A phenylalanine near the amino terminus of the target, a transcriptional regulator from Brevundimonas, offers its aromatic ring at one side of a largely helical site bordered by loops. The binder is a 63-residue miniprotein that meets this site with two helices. All structures and outcomes here are computed, not measured, with each mutation's effect inferred from how a model rates the predicted interface.

Target sequence: MVLVACSFIDGQLAAALRAKLLDVPAVEKLLEGFNAPLGTFSARIAIARAVGVISAVEHAECERLRKVRNEFAHRVHCSFDDEKIEAICRELAFSAKPYVKADGEAVHVSSRGALSTAATALMLRLANRAHYASKHRIADREWEY

Starting binder sequence: MPPDQLREFEELFAILEAFLRDAEREIVNSSDSDERRFLRRDFQAVERQLQRLRRRFRRRAEE

Predicted complex (target, then binder):
Amino acid sequence: MVLVACSFIDGQLAAALRAKLLDVPAVEKLLEGFNAPLGTFSARIAIARAVGVISAVEHAECERLRKVRNEFAHRVHCSFDDEKIEAICRELAFSAKPYVKADGEAVHVSSRGALSTAATALMLRLANRAHYASKHRIADREWEY
Amino acid sequence: MPPDQLREFEELFAILEAFLRDAEREIVNSSDSDERRFLRRDFQAVERQLQRLRRRFRRRAEE
Repeated sequence: MVLVACSFIDGQLAAALRAKLLDVPAVEKLLEGFNAPLGTFSARIAIARAVGVISAVEHAECERLRKVRNEFAHRVHCSFDDEKIEAICRELAFSAKPYVKADGEAVHVSSRGALSTAATALMLRLANRAHYASKHRIADREWEY
Repeated sequence: MPPDQLREFEELFAILEAFLRDAEREIVNSSDSDERRFLRRDFQAVERQLQRLRRRFRRRAEE
């Protein structure tokens, strides 16, 4: 699940960056290919925030998903019961939130529930981001000095 | 609208829809019935948003 979400988001960040940055060959050299400086998920998250194709909240959420993915990728025995995973999932911005019922009892949202809902919400937000980024592409200009 | 651009958007929505179905499947096994009911409602709202987005892209493609 989290690997699929991160792979999708990684591709959509590249698409949004292509739509935002100048339409020049240098952009493709940055994003794709062997040794591309912006070819990794981590680099794409950072530059997407820097050029404003994602918000501060979206940036932090991307980083949370990347950290969860890395935990599952690096640890042979990683589960949603892990303390580190639970800590990250408690801070997810786009997850379904605990709700207090009329009788004062809170509805609990598990780490798996929080991650599933947050990942889905972020993927939906970014699916159309390249379209909106293209409407505000960086202006190409001649520099006098 | 170019046919390859429409194909790309339809592939995107297929990926999103498949992911949504997998996410729903993962929460059906929660031991907390209140959590299951709450998250199911949340996913129904997300699916409606997904279908609205899909209709917008298709309308744009007809222009």

The starting design is the initial lead. The first candidate changes glutamate 26 to glutamine and alanine 61 to valine. Glu26, on the binder's first helix, touches the target's Met1 and forms a salt bridge with its Arg112, while Ala61, on the second helix, has no steady contact. This binder is predicted to grip the target less well. It has no reliable pose, and although glutamine cannot form a salt bridge, either mutation could be responsible.

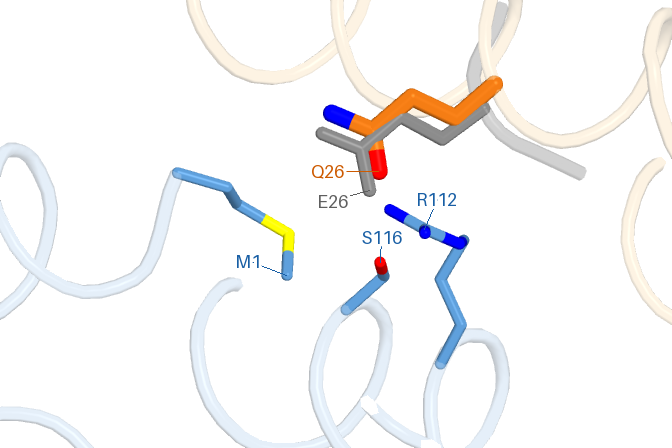
Glutamate 26 to glutamine near Met1, Arg112 and Ser116, with the old side chain gray, the new one orange and target residues blue. Here and below, any dashes link polar atoms that lie close in one sampled model; a bond that most other predictions lack is treated as absent in the text.

The second candidate combines leucine 53 to phenylalanine with arginine 60 to asparagine, both on the second helix. Leu53 rests against the target's Asn128, and Arg60 hydrogen bonds to its His131. In the model, the variant looks like a worse binder than the current lead. Its placement is uncertain, so the bulkier ring and the shorter polar side chain cannot be judged separately.

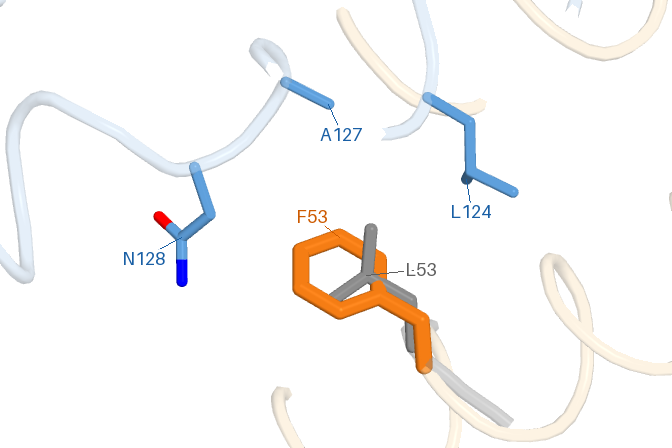
Leucine 53 to phenylalanine near the target's Leu124, Ala127 and Asn128.

Glutamate 26 to glutamine returns alongside leucine 50 to methionine, altering the residues that meet the target's Arg112 and Leu124, respectively. The variant shows poorer predicted binding, again without a dependable pose. The shared glutamine is a suspect, but it is never tested alone.

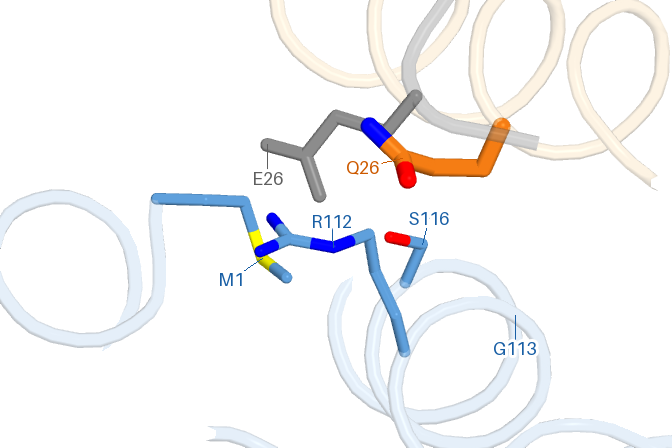
Glutamate 26 to glutamine near the target's Met1, Arg112, Gly113 and Ser116.

Glutamate 35 to glutamine acts on the second helix, where Glu35 lies against the target's Val109 and hydrogen bonds to both the backbone and side chain of Ser110. The computed verdict is that it destabilizes binding. No pose is well defined. Because glutamine is nearly the same size, the result suggests that this loop prefers a charged hydrogen bond acceptor.

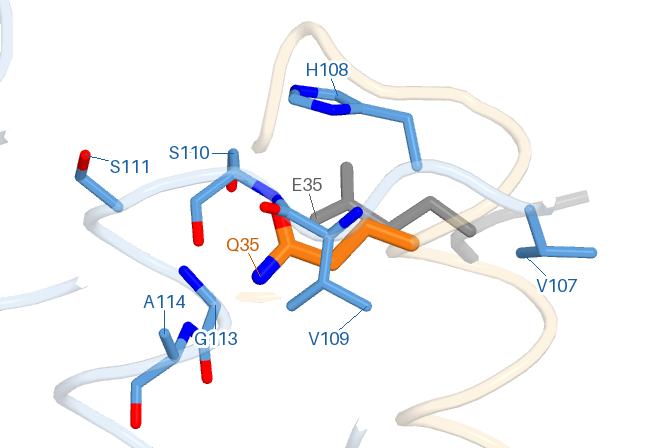
Glutamate 35 to glutamine, overlaid on the lead's pose, beside the target's Val109 and Ser110.

Arginine 60 to histidine replaces the residue bonded to the target's His131. In its presence, modelled binding appears diminished. The binder cannot be placed with confidence, and arginine's reach or charge may be what histidine lacks.

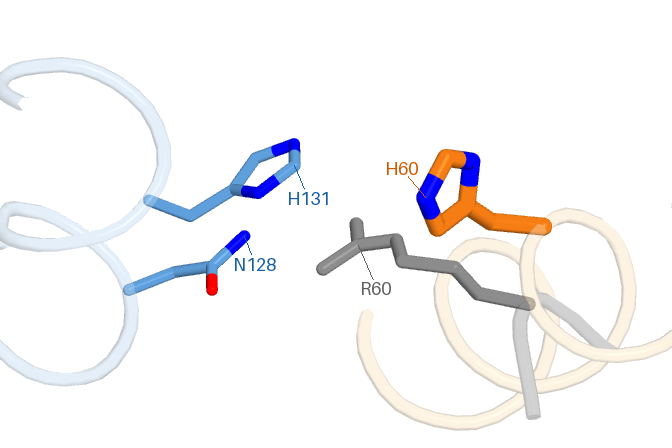
Arginine 60 to histidine near the target's Asn128 and His131.

Another candidate pairs phenylalanine 19 to lysine with glutamate 26 to aspartate. Phe19, on the first helix, nestles among the target's Met1, Val4, Ala5, Ala119, Thr120 and Met123, while Glu26 pairs with Arg112. With both mutations, the binder's hold is expected to loosen. The pose is unresolved. Burying a charge in this mostly nonpolar pocket is a plausible cost, though the shortened acid may contribute.

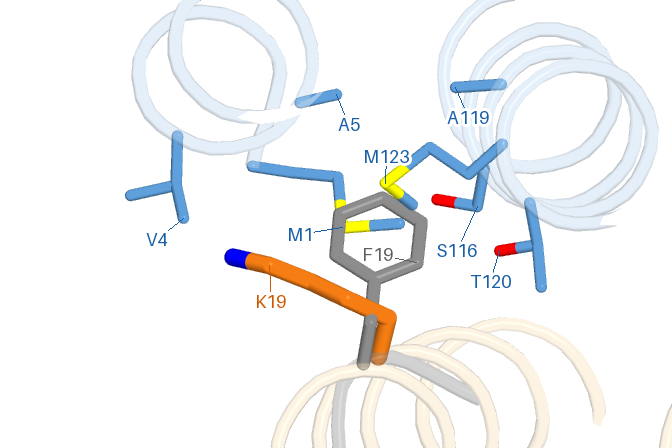
Phenylalanine 19 to lysine among the target's Met1, Val4, Ala5, Ala119, Thr120 and Met123.

Leucine 12 to threonine comes with valine 46 to histidine. Leu12, on the first helix, touches the target's Phe8 and Gln12, and Val46, on the second, touches only Thr120. This binder is predicted to grip the target far better and becomes the current lead. His46 spreads across the target's Thr117, Thr120, Ala121 and Leu124, Thr12 retains only Phe8, and the binder's Phe57 leaves Asn128. The larger ring probably fills space that valine leaves open, although neither mutation is isolated.

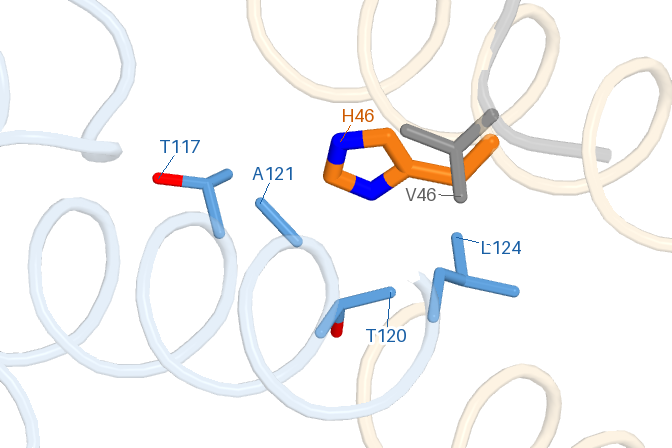
Valine 46 to histidine against the target's Thr117, Thr120, Ala121 and Leu124.

On this background, phenylalanine 19 to tyrosine and glutamate 26 to arginine alter the pocket residue and the partner of the target's Arg112. The variant looks like a far worse binder than the current lead in the prediction. No trustworthy pose emerges. A buried hydroxyl and repulsion between arginines are both possible explanations.

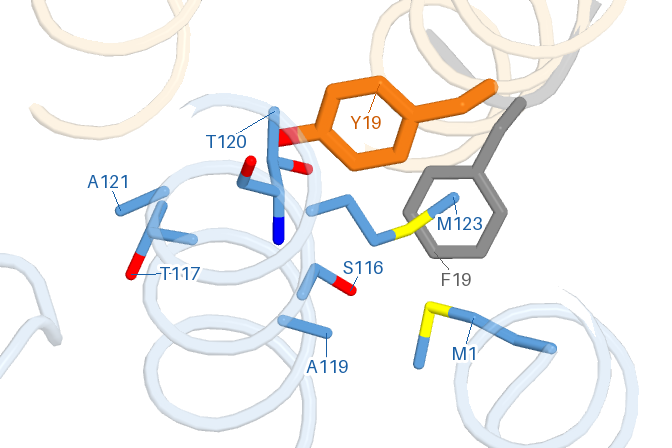
Phenylalanine 19 to tyrosine, overlaid on the lead's pose, near the target's Met1, Ala119, Thr120 and Met123.

Glutamate 35 to proline replaces the side chain bonded to the target's Ser110. The variant shows far poorer predicted binding. Pro35 only grazes the target's His108, and the binder's Asp34 loses Val107 while its Ile27 gains Arg112. The missing hydrogen bonds probably matter, and proline may also disturb the helix.

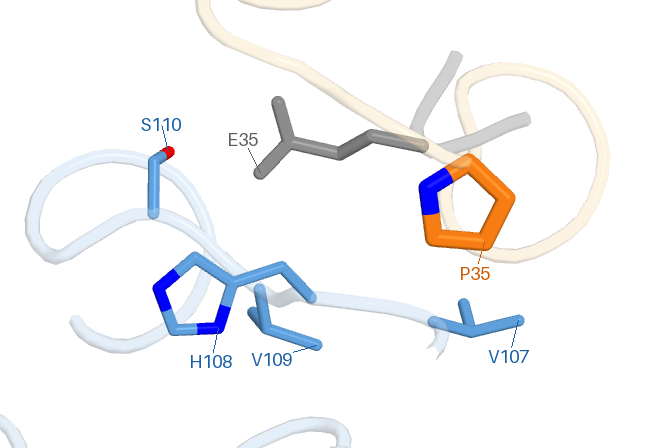
Glutamate 35 to proline beside the target's Val107, His108, Val109 and Ser110.

Aspartate 34 to tyrosine is then combined with glutamate 35 to aspartate. Asp34 forms a salt bridge with the target's Lys101, and Glu35 engages Val109 and Ser110. The pair is computed to be strongly destabilizing for binding. Tyr34 touches the target's Tyr99 and Lys101 without a salt bridge, while Asp35 keeps the Ser110 hydrogen bonds but loses Val109. Those bonds are thus not sufficient, and either the lost charge pair or the shorter reach could explain the decline.

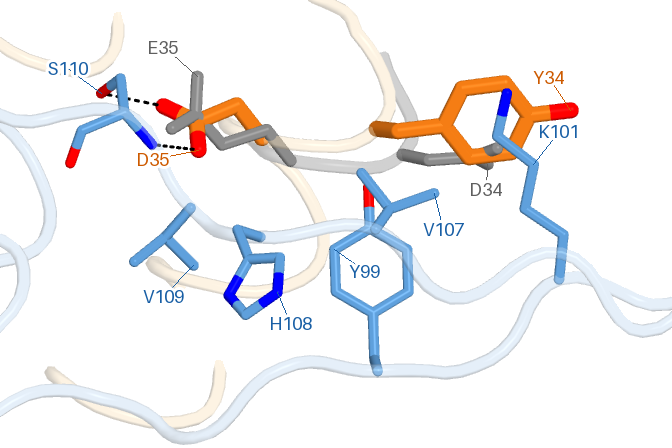
Aspartate 34 to tyrosine and glutamate 35 to aspartate near the target's Tyr99, Lys101, Val109 and Ser110.

Leucine 39 to isoleucine and leucine 53 to phenylalanine reshape second-helix residues that touch the target's Gly113 and Asn128, respectively. In their presence, predicted binding appears diminished. Ile39 shifts to Thr117 and Phe53 adds Ala127, while the binder's Ile27 gains Arg112 and its Gln49 loses Leu124. These exchanges do not clearly explain the result.

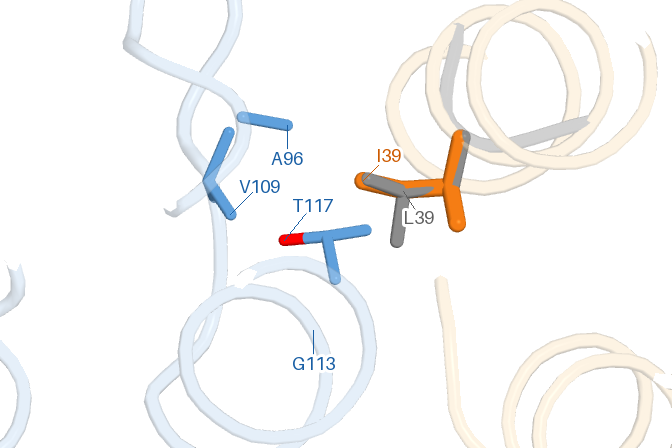
Leucine 39 to isoleucine near the target's Ala96, Val109, Gly113 and Thr117.

Isoleucine 15 to arginine accompanies leucine 16 to alanine on the first helix. Both original residues touch the target's Phe8, and Leu16 also reaches Met123 and Leu124. Given these mutations, the hold is expected to loosen. Both replacements still meet Phe8, but Ala16 reaches neither of the other partners. Elsewhere, the binder's Ile27 gains Arg112 and Ser116, its Phe38 loses Lys97, and its Gln49 loses Leu124. A hydrophobic gap at position 16 is a likely cost, though the added charge may share the blame.

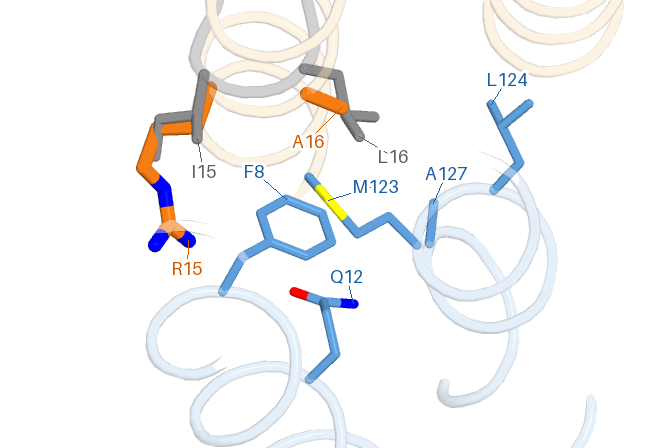
Isoleucine 15 to arginine and leucine 16 to alanine near the target's Phe8, Met123 and Leu124.

The next candidate changes phenylalanine 9 to glutamine and leucine 16 to isoleucine. Phe9, on the first helix, has no steady contact, whereas Leu16 meets the target's Phe8, Met123 and Leu124. This binder is predicted to grip better and becomes the current lead. Ile16 preserves those contacts, Gln9 hydrogen bonds to the backbone of the target's Ala127, and the binder's Thr12 also reaches Ala127. Arg60 gives up its hydrogen bond to the target's His131, so that bond appears dispensable. The new backbone bond may account for the gain, but the mutations are not separated.

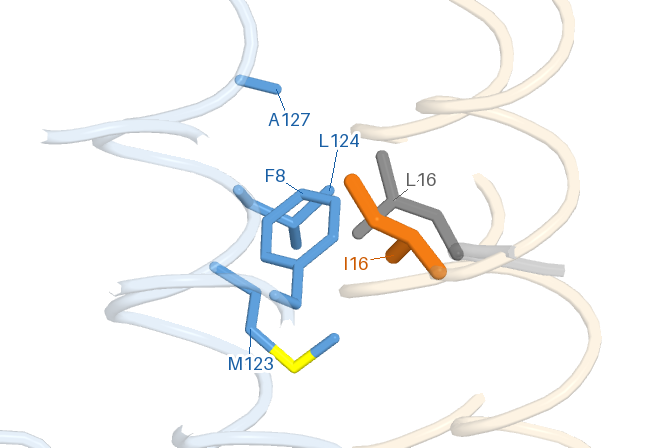
Leucine 16 to isoleucine near the target's Phe8, Met123, Leu124 and Ala127.

Glutamate 35 to arginine is paired with arginine 60 to lysine. Glu35 still holds the target's Ser110, and Arg60 now hydrogen bonds to Asn128 while touching His131. As modelled, the variant looks like a far worse binder than the current lead. It lacks a credible pose. Reversing the charge at position 35 fits the earlier losses there, though Lys60 may also contribute.

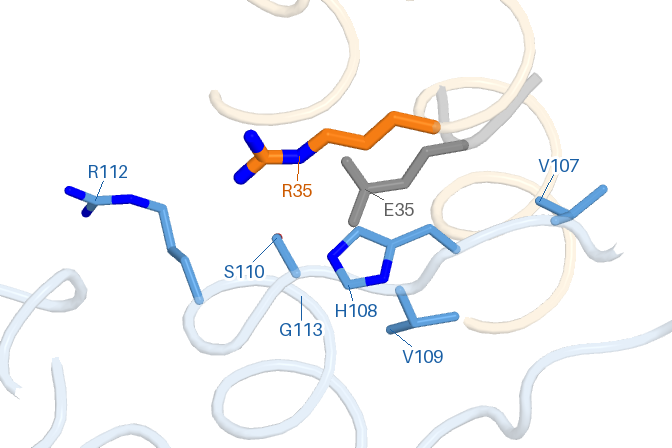
Glutamate 35 to arginine, overlaid on the lead's pose, near the target's Val109, Ser110 and Arg112.

Glutamate 26 to tryptophan replaces the acid that pairs with the target's Arg112. The variant shows better predicted binding and becomes the current lead. Trp26 lies against Arg112 and Gly113, and the binder's Asp42 and His46 gain hydrogen bonds to the target's Thr117. The salt bridge is therefore not required. A broad ring, which can interact favorably with arginine, seems to offer more than the glutamine, aspartate or arginine tried here in combination with other mutations.

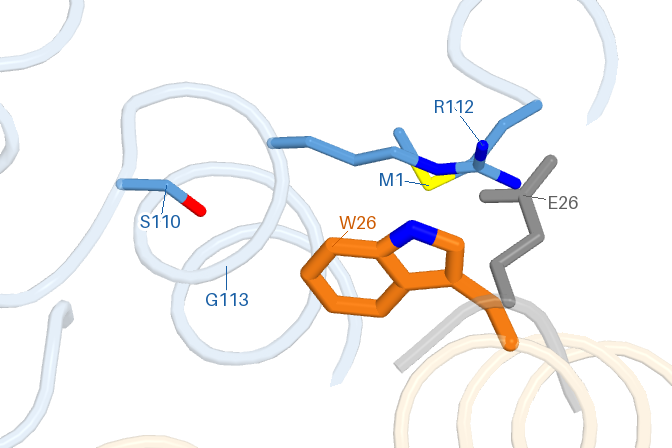
Glutamate 26 to tryptophan near the target's Met1, Ser110, Arg112 and Gly113.

Glutamate 8 to arginine is introduced with aspartate 34 to glutamate. Glu8, on the first helix, has no steady contact, and Asp34 pairs with the target's Lys101. The computed verdict is roughly neutral for binding, and the lead is retained. Arg8 finds no lasting partner, while Glu34 keeps the salt bridge, suggesting that either acid serves.

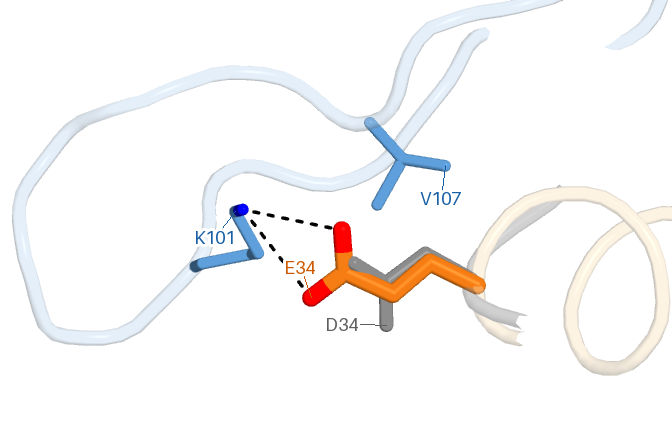
Aspartate 34 to glutamate near the target's Lys101 and Val107.

Glutamate 8 to arginine is also tested alone, at the same unengaged position. In its presence, predicted binding appears essentially unaffected, and the lead stands. Arg8 again makes no steady contact, which probably explains why the charge reversal is tolerated.

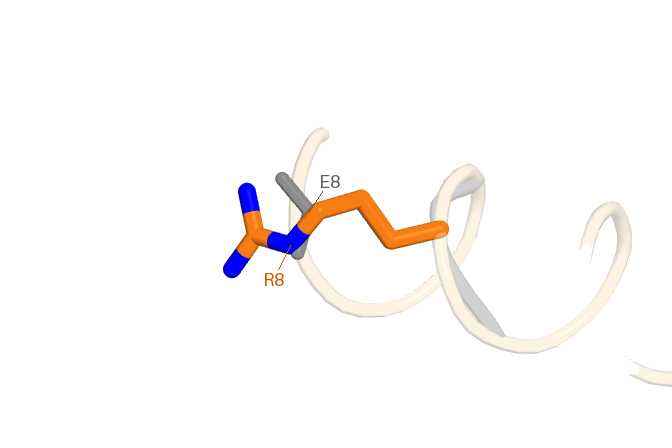
Glutamate 8 to arginine, with no target residue close enough to be drawn.

The best design overall carries Gln9, Thr12, Ile16, Trp26 and His46. Its interface is modelled with confidence, and its predicted binding is far better than that of the starting design.

Final binder sequence: MPPDQLREQEETFAIIEAFLRDAERWIVNSSDSDERRFLRRDFQAHERQLQRLRRRFRRRAEE

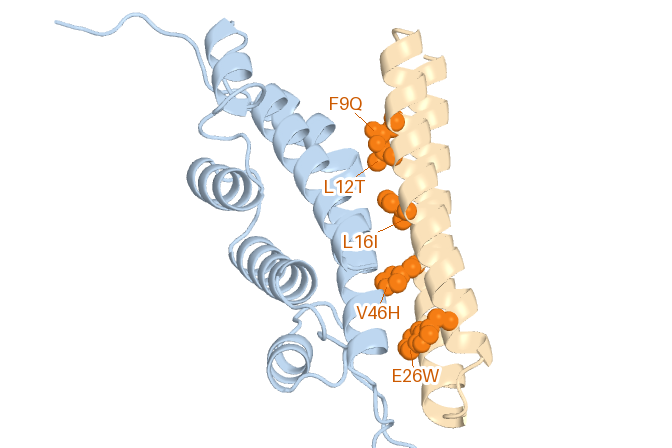
The final complex, with the target pale blue, the binder pale orange and the side chains that differ from the start as orange spheres.

Against this target, the predictions favor a hydrophobic center with well-placed polar groups around it. On the binder's first helix, Ile15 and a leucine or isoleucine at 16 cover the target's Phe8, Phe19 fills the pocket by Met123, and tryptophan at 26 lies against Arg112. Gln9 and Thr12 reach the target's Ala127, although their individual value is untested.

On the second helix, the predictions favor an acid at 34 for the target's Lys101, glutamate at 35 for Ser110, and arginine at 60 near His131. Histidine at 46 spans the target's Thr117 to Leu124, while Phe38 covers the loop around Ala96 and Val109. The clearest change to avoid is replacing Glu35, followed by histidine at 60. Evidence from paired mutations also cautions against polar groups at 19, a small residue at 16, losing the acid at 34 and phenylalanine at 53.